The target is a Nudix hydrolase domain from Desulfoluna: MIISLNIAKAVITDGQNILMLMKEYDNGHTLYTLPGGRQKAGETLEEAVVREVHEEVAATVNVLGLLGVYEHSHPARKDPEITQHHVEFAFLCELNEPYDPVMGHTPDPHQVSVEWVSRQSLQKLTLHPEELEGFLKAFKLPDPPVYLGHIS

The starting antibody Fv, numbered sequentially along each chain, is: VH: QVQLVESGPALVKPTQTLTLTCSFSGFSLSNDLLSISWIRQPPGKALEWLALIFSFDGKFYSSSLKTRLTISKDTSKSQVVLTMTNMDPVDTATYYCARKRSGGRTGGRGFDLWGRGTLVTVSS VL: QPVLTQPPSASGTPGQRVTISCSGSSSNIGRNAVSWYQQVPGTAPKLLIYGNKYRPSGVPDRFSGSKSATSASLAISGLQSEDEADYYCAARDSSSTITWVFGGGTKLTVL

Here is the predicted structure of the unmutated complex.
Amino acid sequence: MIISLNIAKAVITDGQNILMLMKEYDNGHTLYTLPGGRQKAGETLEEAVVREVHEEVAATVNVLGLLGVYEHSHPARKDPEITQHHVEFAFLCELNEPYDPVMGHTPDPHQVSVEWVSRQSLQKLTLHPEELEGFLKAFKLPDPPVYLGHIS
Amino acid sequence: QVQLVESGPALVKPTQTLTLTCSFSGFSLSNDLLSISWIRQPPGKALEWLALIFSFDGKFYSSSLKTRLTISKDTSKSQVVLTMTNMDPVDTATYYCARKRSGGRTGGRGFDLWGRGTLVTVSS
Amino acid sequence: QPVLTQPPSASGTPGQRVTISCSGSSSNIGRNAVSWYQQVPGTAPKLLIYGNKYRPSGVPDRFSGSKSATSASLAISGLQSEDEADYYCAARDSSSTITWVFGGGTKLTVL
């Protein structure tokens, strides 16, 4: 069985650094990934990314636009006979308020810290997905915008 | 030296299109997340934000003026251009370009670099 | 009409402390950092305060900023004659699209 999910991800940046989640697994492996999570019923994707950022890293952001969309699939954690197909929407975000990195009240599984990561140092890190390195070094908003938000 | 310089006509007739150029030096739009805005000030009145363009090409406009405004950049010339259509005497103002750096830990650095401004008079 | 409301004027004598208020809404000051600008007549604005309370290099520490709920305040302690200028607050507005809004300005007179 395949279940499709919309995932909103945040690229929170000042241009030189990107705010990332560091995850640590039992074997000592560490991974860096973007904040974000599932779109809930009744939310726009922008609302989902703002909520997920607040939940995971206790920050508030403005969404500047959609950078890109990528897809991947994996077995569901609670039922490996279910394949979850993720459609992930990466939004460029900017912090609204002064912020020092801190864990949110609803952290992502295996999340151990929230860190500013230098864009120049991405190749030194294990990123999930690994394609983030190229993506985060050379992103650009479409002109004209491709994400129009909620339209009536 | 880090600076912004506005250029354009000092006098424009009603209904004409205004084109303003912001020339910048001492920094680049290529590798930084920053924006250039146009902000105007009618004589004796408050500042009014008009438009911005990000280094990554995102464009945003004042809600009340968006049908009259177009912002663009030419990275090879280190310029940002504003076009404003259907000029009216109420649009008489000093027009500034200003740089805003995107925030990290501080939530943004505000408009930290301003040009000297250029007065545009709209008169028949 | 400016989206952010400031008193149109303020005054003080040298050495005094003066505060300038800036009132906004939940879509601007309530969720976005405030910046403050000084404008000497005939010149371009100059950044005084960003991120609600931080000073850029070269701004004296007698200038301070604060924010509470949907209001912000600029304080000038040890007032000097050179502080006579117009002062503007600004913030992003996040209601439906990204815009920037300025206060109407406060003319500070040093008596």
């Amino acid at each position: 069985m395949i279940i499709s999910l919309n995932i909103a991800k945040a690229v929170i940046t000042d241009g030189q650094n990107i705010l990332m989640l560091m995850k640590e697994y039992d074997n000592g492996h560490t991974l860096y990934t973007l904040p974000g999570g599932r779109q809930k019923a009744g939310e726009t994707l922008e609302e989902a990314v703002v909520r997920e950022v607040h939940e995971e890293v206790a920050a508030t952001v403005n969404v500047l636009g959609l950078l890109g969309v990528y897809e991947h699939s994996h077995p569901a954690r609670k039922d490996p006979e279910i394949t979850q197909h993720h459609v992930e929407f990466a939004f460029l975000c900017e912090l609204n308020e002064p912020y020092d990195p801190v864990m949110g009240h609803t952290p992502d599984p295996h999340q151990v810290s929230v860190e500013w990561v230098s864009r120049q140092s991405l190749q030194k890190l294990t990123l999930h997905p690994e394609e983030l390195e190229g993506f985060l070094k050379a992103f650009k908003l479409p002109d004209p915008p491709v994400y129009l938000g909620h339209i009536s | 030296q880090v600076q912004l310089v506005e250029s354009g006509p000092a006098l424009v007739k009603p209904t004409q299109t205004l084109t303003l150029t912001c020339s910048f030096s001492g920094f680049s739009l290529s590798n930084d997340l920053l924006s250039i805005s146009w902000i105007r000030q009618p004589p004796g009145k408050a500042l009014e934000w008009l438009a911005l363009i990000f280094s990554f090409d995102g464009k945003f406009y004042s809600s009340s003026l968006k049908t009259r405004l177009t912002i663009s950049k030419d990275t090879s010339k280190s310029q940002v251009v504003l076009t404003m259509t259907n000029m009216d005497p109420v649009d008489t103002a000093t027009y500034y370009c200003a740089r805003k750096r995107s925030g990290g830990r501080t939530g943004g650095r505000g408009f930290d670099l301003w040009g000297r401004g250029t007065l545009v008079t709209v008169s028949s | 009409q400016p989206v952010l409301t400031q008193p149109p004027s303020a005054s003080g004598t040298p050495g005094q402390r003066v505060t300038i208020s800036c009132s906004g809404s939940s879509s601007n000051i309530g969720r976005n950092a405030v910046s403050w600008y000084q404008q000497v007549p005939g010149t371009a604005p100059k950044l005084l305060i960003y991120g609600n309370k931080y000073r850029p290099s070269g701004v004296p520490d007698r200038f301070s900023g604060s924010k509470s709920a949907t209001s912000a305040s600029l304080a000038i302690s040890g007032l000097q004659s050179e502080d006579e200028a117009d002062y503007y607050c600004a913030a992003r507005d996040s209601s439906s699209t990204i815009t920037w809004v300025f206060g109407g300005g406060t003319k500070l007179t040093v008596l």

All structures and binding effects here are computed estimates that await experimental confirmation.

## Variant 1

What VH Leu33→Asn + VL Arg31→Ser does, basically, is sharply reduce predicted binding. In the starting design, VH Leu33 rests against target Asp14, while VL Arg31 grazes target Val50, Asn62 and Asn96. The variant cannot be placed reliably. Losing a hydrophobic contact may matter, but either swap could be responsible. The start remains the incumbent, the best design so far.

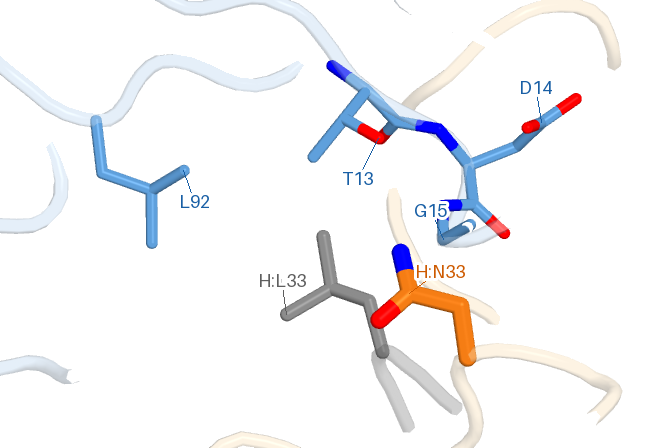
VH Leu33→Asn is shown with the old side chain gray, the new one orange, and target Thr13, Asp14, Gly15 and Leu92 blue. Only one of the repeated predictions is pictured each time, with dashes for its possible hydrogen bonds; a bond that most other predictions lack is treated as absent in the text.

## Variant 2

What the VH Phe60→Val + VL Gly51→Met variant does to modelled binding, relative to the incumbent, is reduce it greatly. VH Phe60 only brushes target Leu64, and VL Gly51 has no stable target contact, yet the variant finds no clear binding position. Such sparse contacts do not explain the loss.

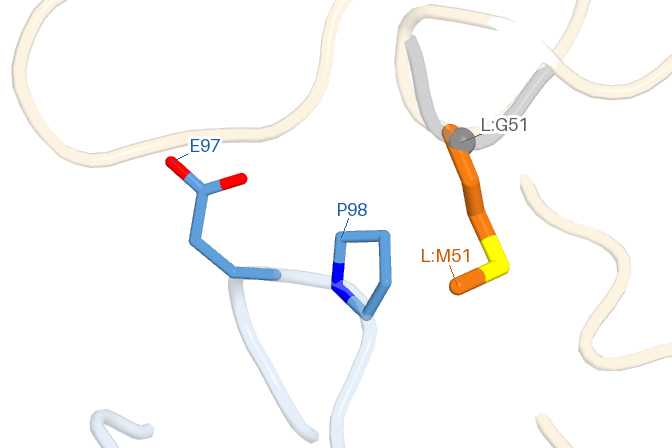
VL Gly51→Met is overlaid on the earlier pose, near target Glu97 and Pro98.

## Variant 3

Owing to VH Leu33→Ile + VH Phe56→Leu, the predicted complex weakens severely. In the incumbent, VH Leu33 meets target Asp14, and VH Phe56 shares a backbone hydrogen bond with target Leu141. After the swaps, the docking is uncertain. Both keep their positions hydrophobic, which suggests that shape matters at one or both.

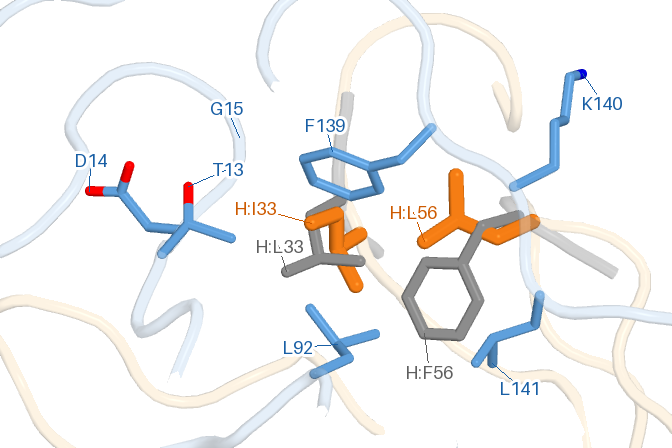
VH Leu33→Ile + VH Phe56→Leu appears with target residues including Asp14, Leu92, Phe139 and Leu141.

## Variant 4

What VH Arg105→Tyr does is lower expected binding. The arginine lies against target Trp116, and its backbone hydrogen-bonds to that of target Tyr99. With tyrosine, no dependable arrangement emerges. Arginine's flat, positive tip suits an aromatic face, and a neutral, stiffer side chain may be a poor substitute.

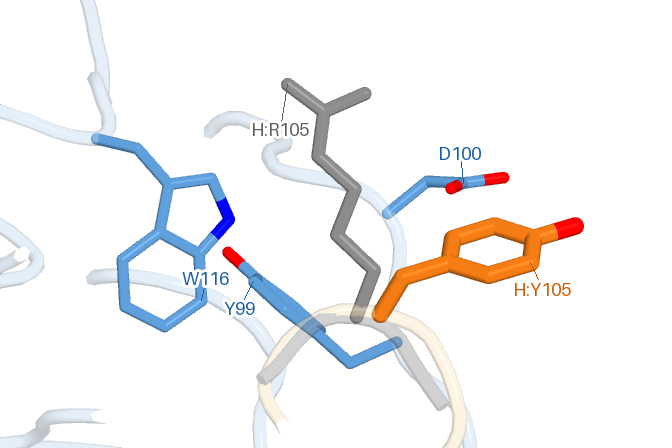
VH Arg105→Tyr is shown beside target Tyr99, Asp100 and Trp116.

## Variant 5

What the VH Leu33→Phe + VH Thr106→Arg variant does to predicted binding is improve it. Where leucine meets only target Asp14, VH Phe33 also reaches target Thr13, Leu64 and Leu92. VH position 106 stays peripheral: threonine skims target Glu97 and Pro98, and arginine only the proline. The larger ring plausibly helps by covering the target's leucines, although neither swap is tested alone. Both enter the incumbent.

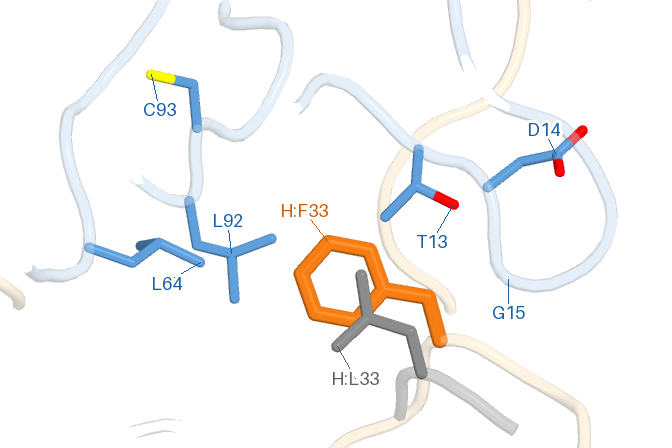
VH Leu33→Phe sits among target residues including Thr13, Asp14, Leu64 and Leu92.

## Variant 6

Owing to VH Phe60→Tyr + VL Arg31→Asn, the modelled complex becomes much weaker. VH Phe60 lightly touches target Leu64 and Leu141, whereas tyrosine hydrogen-bonds to the backbone of that Leu64. VL position 31 grazes target Asn96 and Glu97 both before and after. The contacts leave the loss unexplained, and show that a new hydrogen bond does not guarantee a better design.

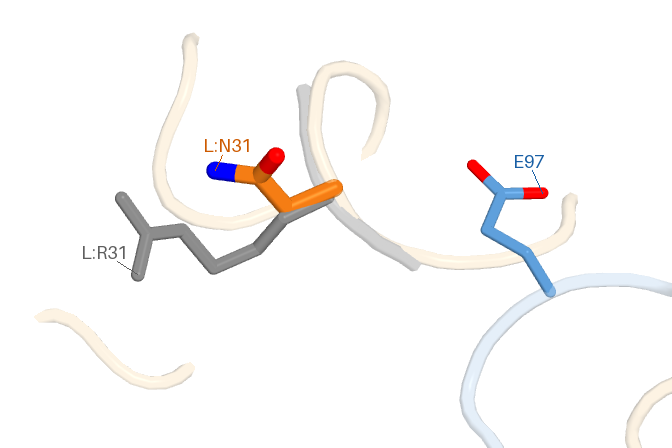
VL Arg31→Asn is shown near target Glu97.

## Variant 7

What VH Phe54→Val + VL Ala33→Leu does is cut predicted binding steeply. VH Phe54 presses on target Leu64, and VL Ala33 makes a backbone-to-backbone hydrogen bond with target Asn96. The variant has no trustworthy placement. Valine may fall short of the hydrophobic surface, or leucine may crowd a close backbone approach.

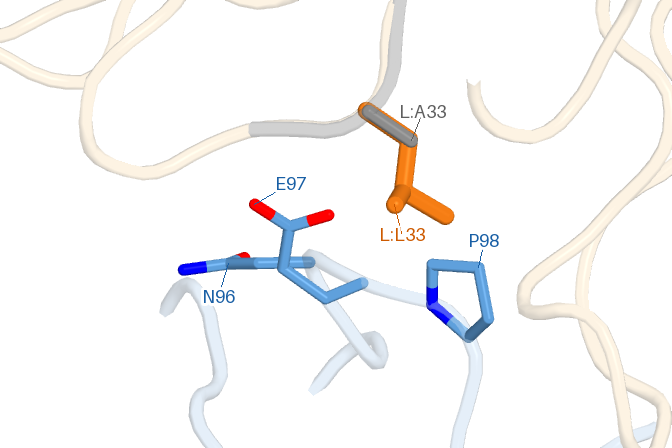
VL Ala33→Leu is overlaid on the earlier pose, beside target Asn96, Glu97 and Pro98.

## Variant 8

What the VH Phe56→Gly + VH Phe60→Pro variant does to expected binding is reduce it drastically. VH Phe56 leans on target Phe139 and keeps its backbone bond to target Leu141, while VH Phe60 makes only glancing contact. How the variant would dock is unresolved. The swaps remove aromatic rings, and flexible glycine or restrictive proline could also reshape CDR-H2.

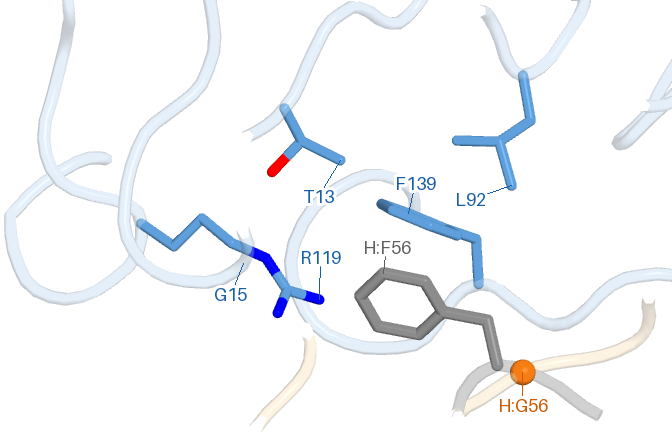
VH Phe56→Gly is overlaid on the earlier pose, near target residues including Thr13, Leu92 and Phe139.

## Variant 9

Owing to VH Phe56→Tyr, the predicted complex weakens greatly. The fit against target Phe139 and Leu141 gives way to an uncertain arrangement. This lone swap adds only a hydroxyl, so the site may lack either room or a hydrogen-bonding partner for it.

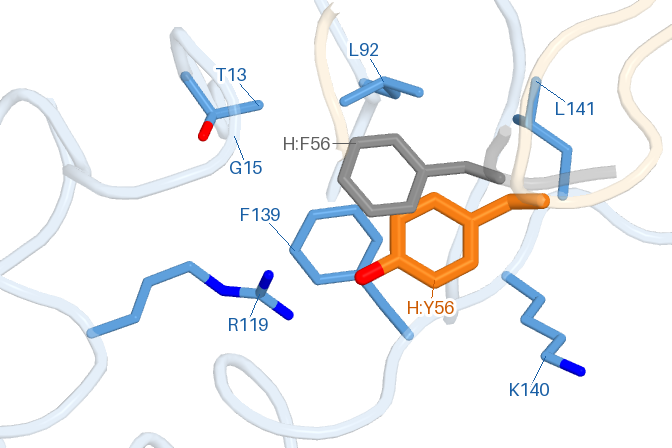
VH Phe56→Tyr appears with target residues including Leu92, Arg119, Phe139 and Leu141.

## Variant 10

What VH Phe56→Lys does, basically, is reduce modelled binding by a wide margin. A flexible, charged chain replaces the ring beside target Phe139, and no convincing complex results. Lysine and tyrosine both retain the backbone atoms that bond to target Leu141, so the preference probably lies in phenylalanine's shape and nonpolar character.

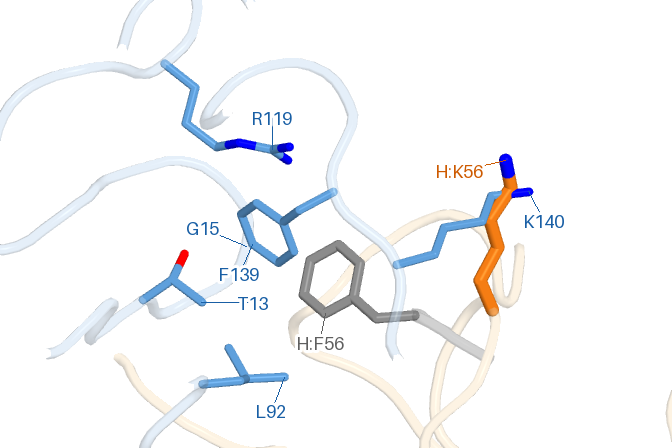
VH Phe56→Lys appears with target residues including Leu92, Arg119, Phe139 and Lys140.

## Variant 11

What the VH Phe33→Trp + VH Phe54→Asp variant does to predicted binding is lower it sharply. Both phenylalanines contact target Leu64 in the incumbent, and the variant's contacts cannot be assigned with confidence. Tryptophan may be too bulky, or aspartate may be costly to bury against leucine.

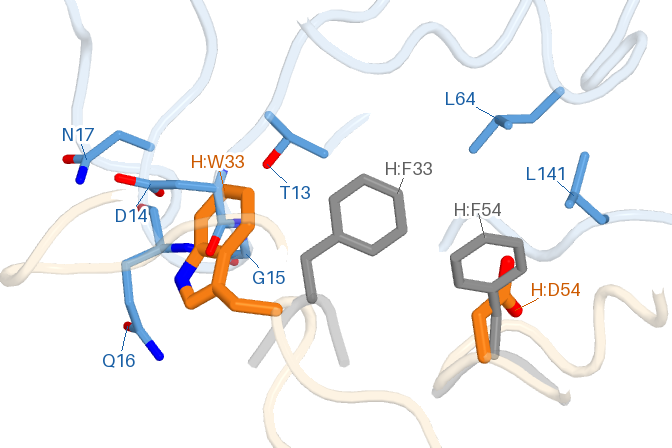
VH Phe33→Trp + VH Phe54→Asp is shown with target residues including Thr13, Asp14, Leu64 and Leu141.

## Variant 12

Owing to VH Arg109→Leu + VL Arg31→Thr, the modelled complex strengthens. VH position 109 has no persistent target contact in either form, and the light touch of VL position 31 moves from target Asn96 and Glu97 to Asn62 and Asn96. Elsewhere, VH Phe56 gains packing against target Thr13, and VL Ala33 against target Asn96. The benefit may be indirect, through how the loops settle, and cannot be assigned to either swap. Both join the incumbent.

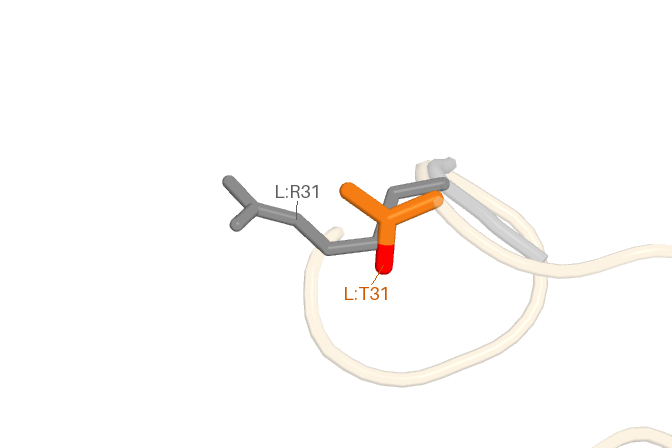
VL Arg31→Thr is shown with the old binder overlaid on the new pose and no target residue close enough to draw.

## Variant 13

What VL Asn32→Ser does is boost predicted binding. Both residues hydrogen-bond to target Asn62. With serine present, VL Thr31 adds a backbone hydrogen bond to that same asparagine, and VL Trp100 settles against target Leu64. The shorter side chain may let its neighbours approach while keeping its own bond. This variant becomes the incumbent.

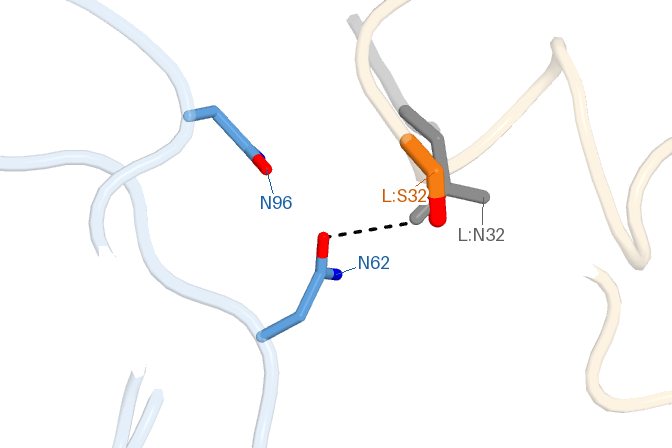
VL Asn32→Ser is shown beside target Asn62 and Asn96.

## Variant 14

What the VL Tyr54→Glu variant does to expected binding, relative to the incumbent, is reduce it. Tyrosine hydrogen-bonds to target Glu97 and lies against target Pro98. Glutamate keeps the proline contact but loses the bond, and VL Tyr50 also loses its packing on that proline. Replacing a hydrogen-bond donor with a negative charge probably suits the target's glutamate poorly.

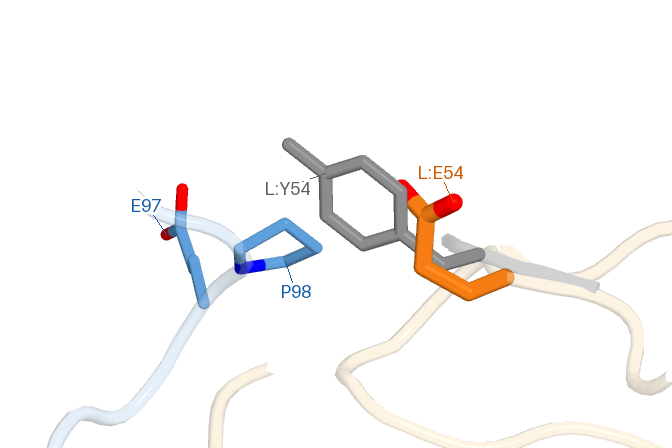
VL Tyr54→Glu is shown beside target Glu97 and Pro98.

## Variant 15

With VH Leu34→Val + VL Ala33→Ser, the predicted complex stays about as strong as before. VH position 34 makes no lasting target contact either way. VL Ser33 keeps alanine's packing against target Asn96 and adds a hydrogen bond to its backbone, but VL Ser32 loses its bond to target Asn62. Gain and loss may cancel, and the incumbent is kept.

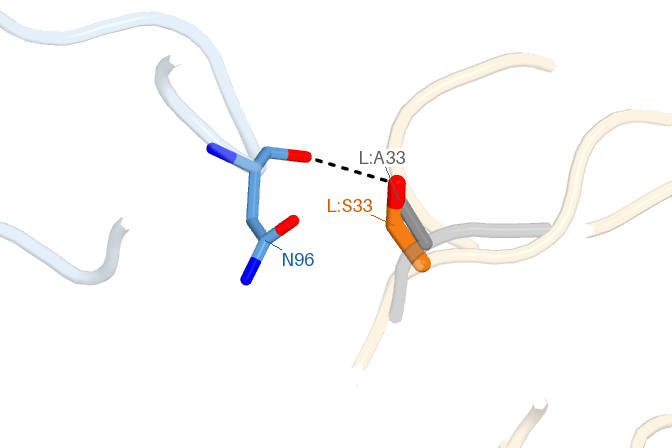
VL Ala33→Ser is shown next to target Asn96.

## Variant 16

What VH Asp32→Ile + VL Tyr50→Glu does is reduce modelled binding heavily. VH Asp32 skims target Asp14 and Gly15, whereas isoleucine rests on target Phe139. In the VL framework, glutamate gives up the contact that Tyr50 makes with target Pro98.

The binder also shifts. VH Phe56 picks up target Leu64 and VH Phe33 picks up target Gly15 and Phe139, but Phe33 loses target Leu64, Glu94 and its backbone bond to Asp14. The new packing seemingly fails to repay those losses, whichever swap drives the shift.

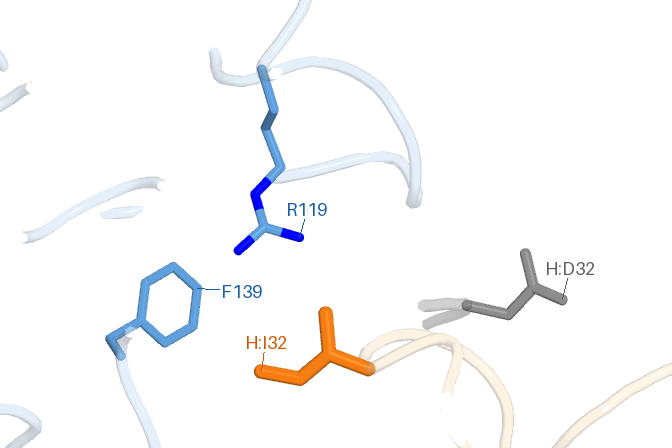
VH Asp32→Ile is shown near target Arg119 and Phe139, with the old binder overlaid on the new pose.

## The resulting design

The best design is variant 13, predicted to bind far better than the start, with a confidently modelled interface. It carries VH Leu33→Phe + VH Thr106→Arg + VH Arg109→Leu + VL Arg31→Thr + VL Asn32→Ser.

Its sequence is: VH: QVQLVESGPALVKPTQTLTLTCSFSGFSLSNDFLSISWIRQPPGKALEWLALIFSFDGKFYSSSLKTRLTISKDTSKSQVVLTMTNMDPVDTATYYCARKRSGGRRGGLGFDLWGRGTLVTVSS VL: QPVLTQPPSASGTPGQRVTISCSGSSSNIGTSAVSWYQQVPGTAPKLLIYGNKYRPSGVPDRFSGSKSATSASLAISGLQSEDEADYYCAARDSSSTITWVFGGGTKLTVL

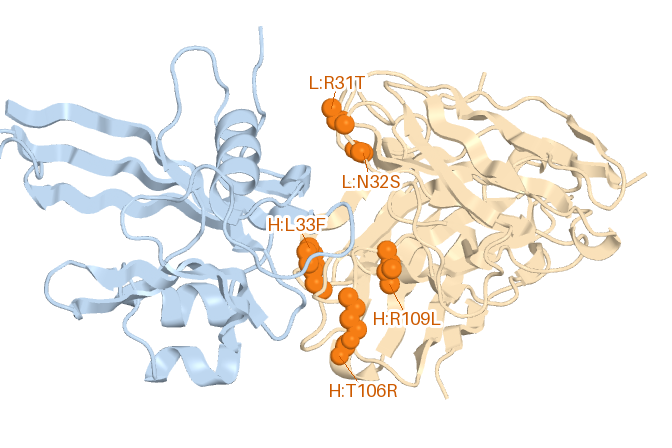
The final complex is shown with the target pale blue, the binder pale orange, and side chains that differ from the start as orange spheres.

## What this target wants

The predictions favor hydrophobic cover for target Leu64, Leu92 and Phe139. VH Phe33 spans the leucines, VH Phe56 reaches Leu92 and Phe139, and VH Phe54, VL Ile98 and VL Trp100 gather on Leu64. The evidence is clearest at VH position 56, where even tyrosine fares far worse than phenylalanine.

Around this patch, the favored design pairs opposite charges: VH Asp57 with target Lys140, VH Lys59 with target Asp143, and VH Lys100 with target Glu94, although no swap tests these. Against target Trp116, the predictions prefer arginine to tyrosine at VH position 105.

In VL, they favor small residues at positions 31 to 33, beside target Asn62 and Asn96, especially serine at 32. They also favor tyrosines at VL positions 50 and 54 over target Pro98, with the latter bonding to target Glu97.

The predictions argue against shrinking the contacting aromatic rings, replacing them with charges, or counting a new contact as progress before checking what is lost elsewhere.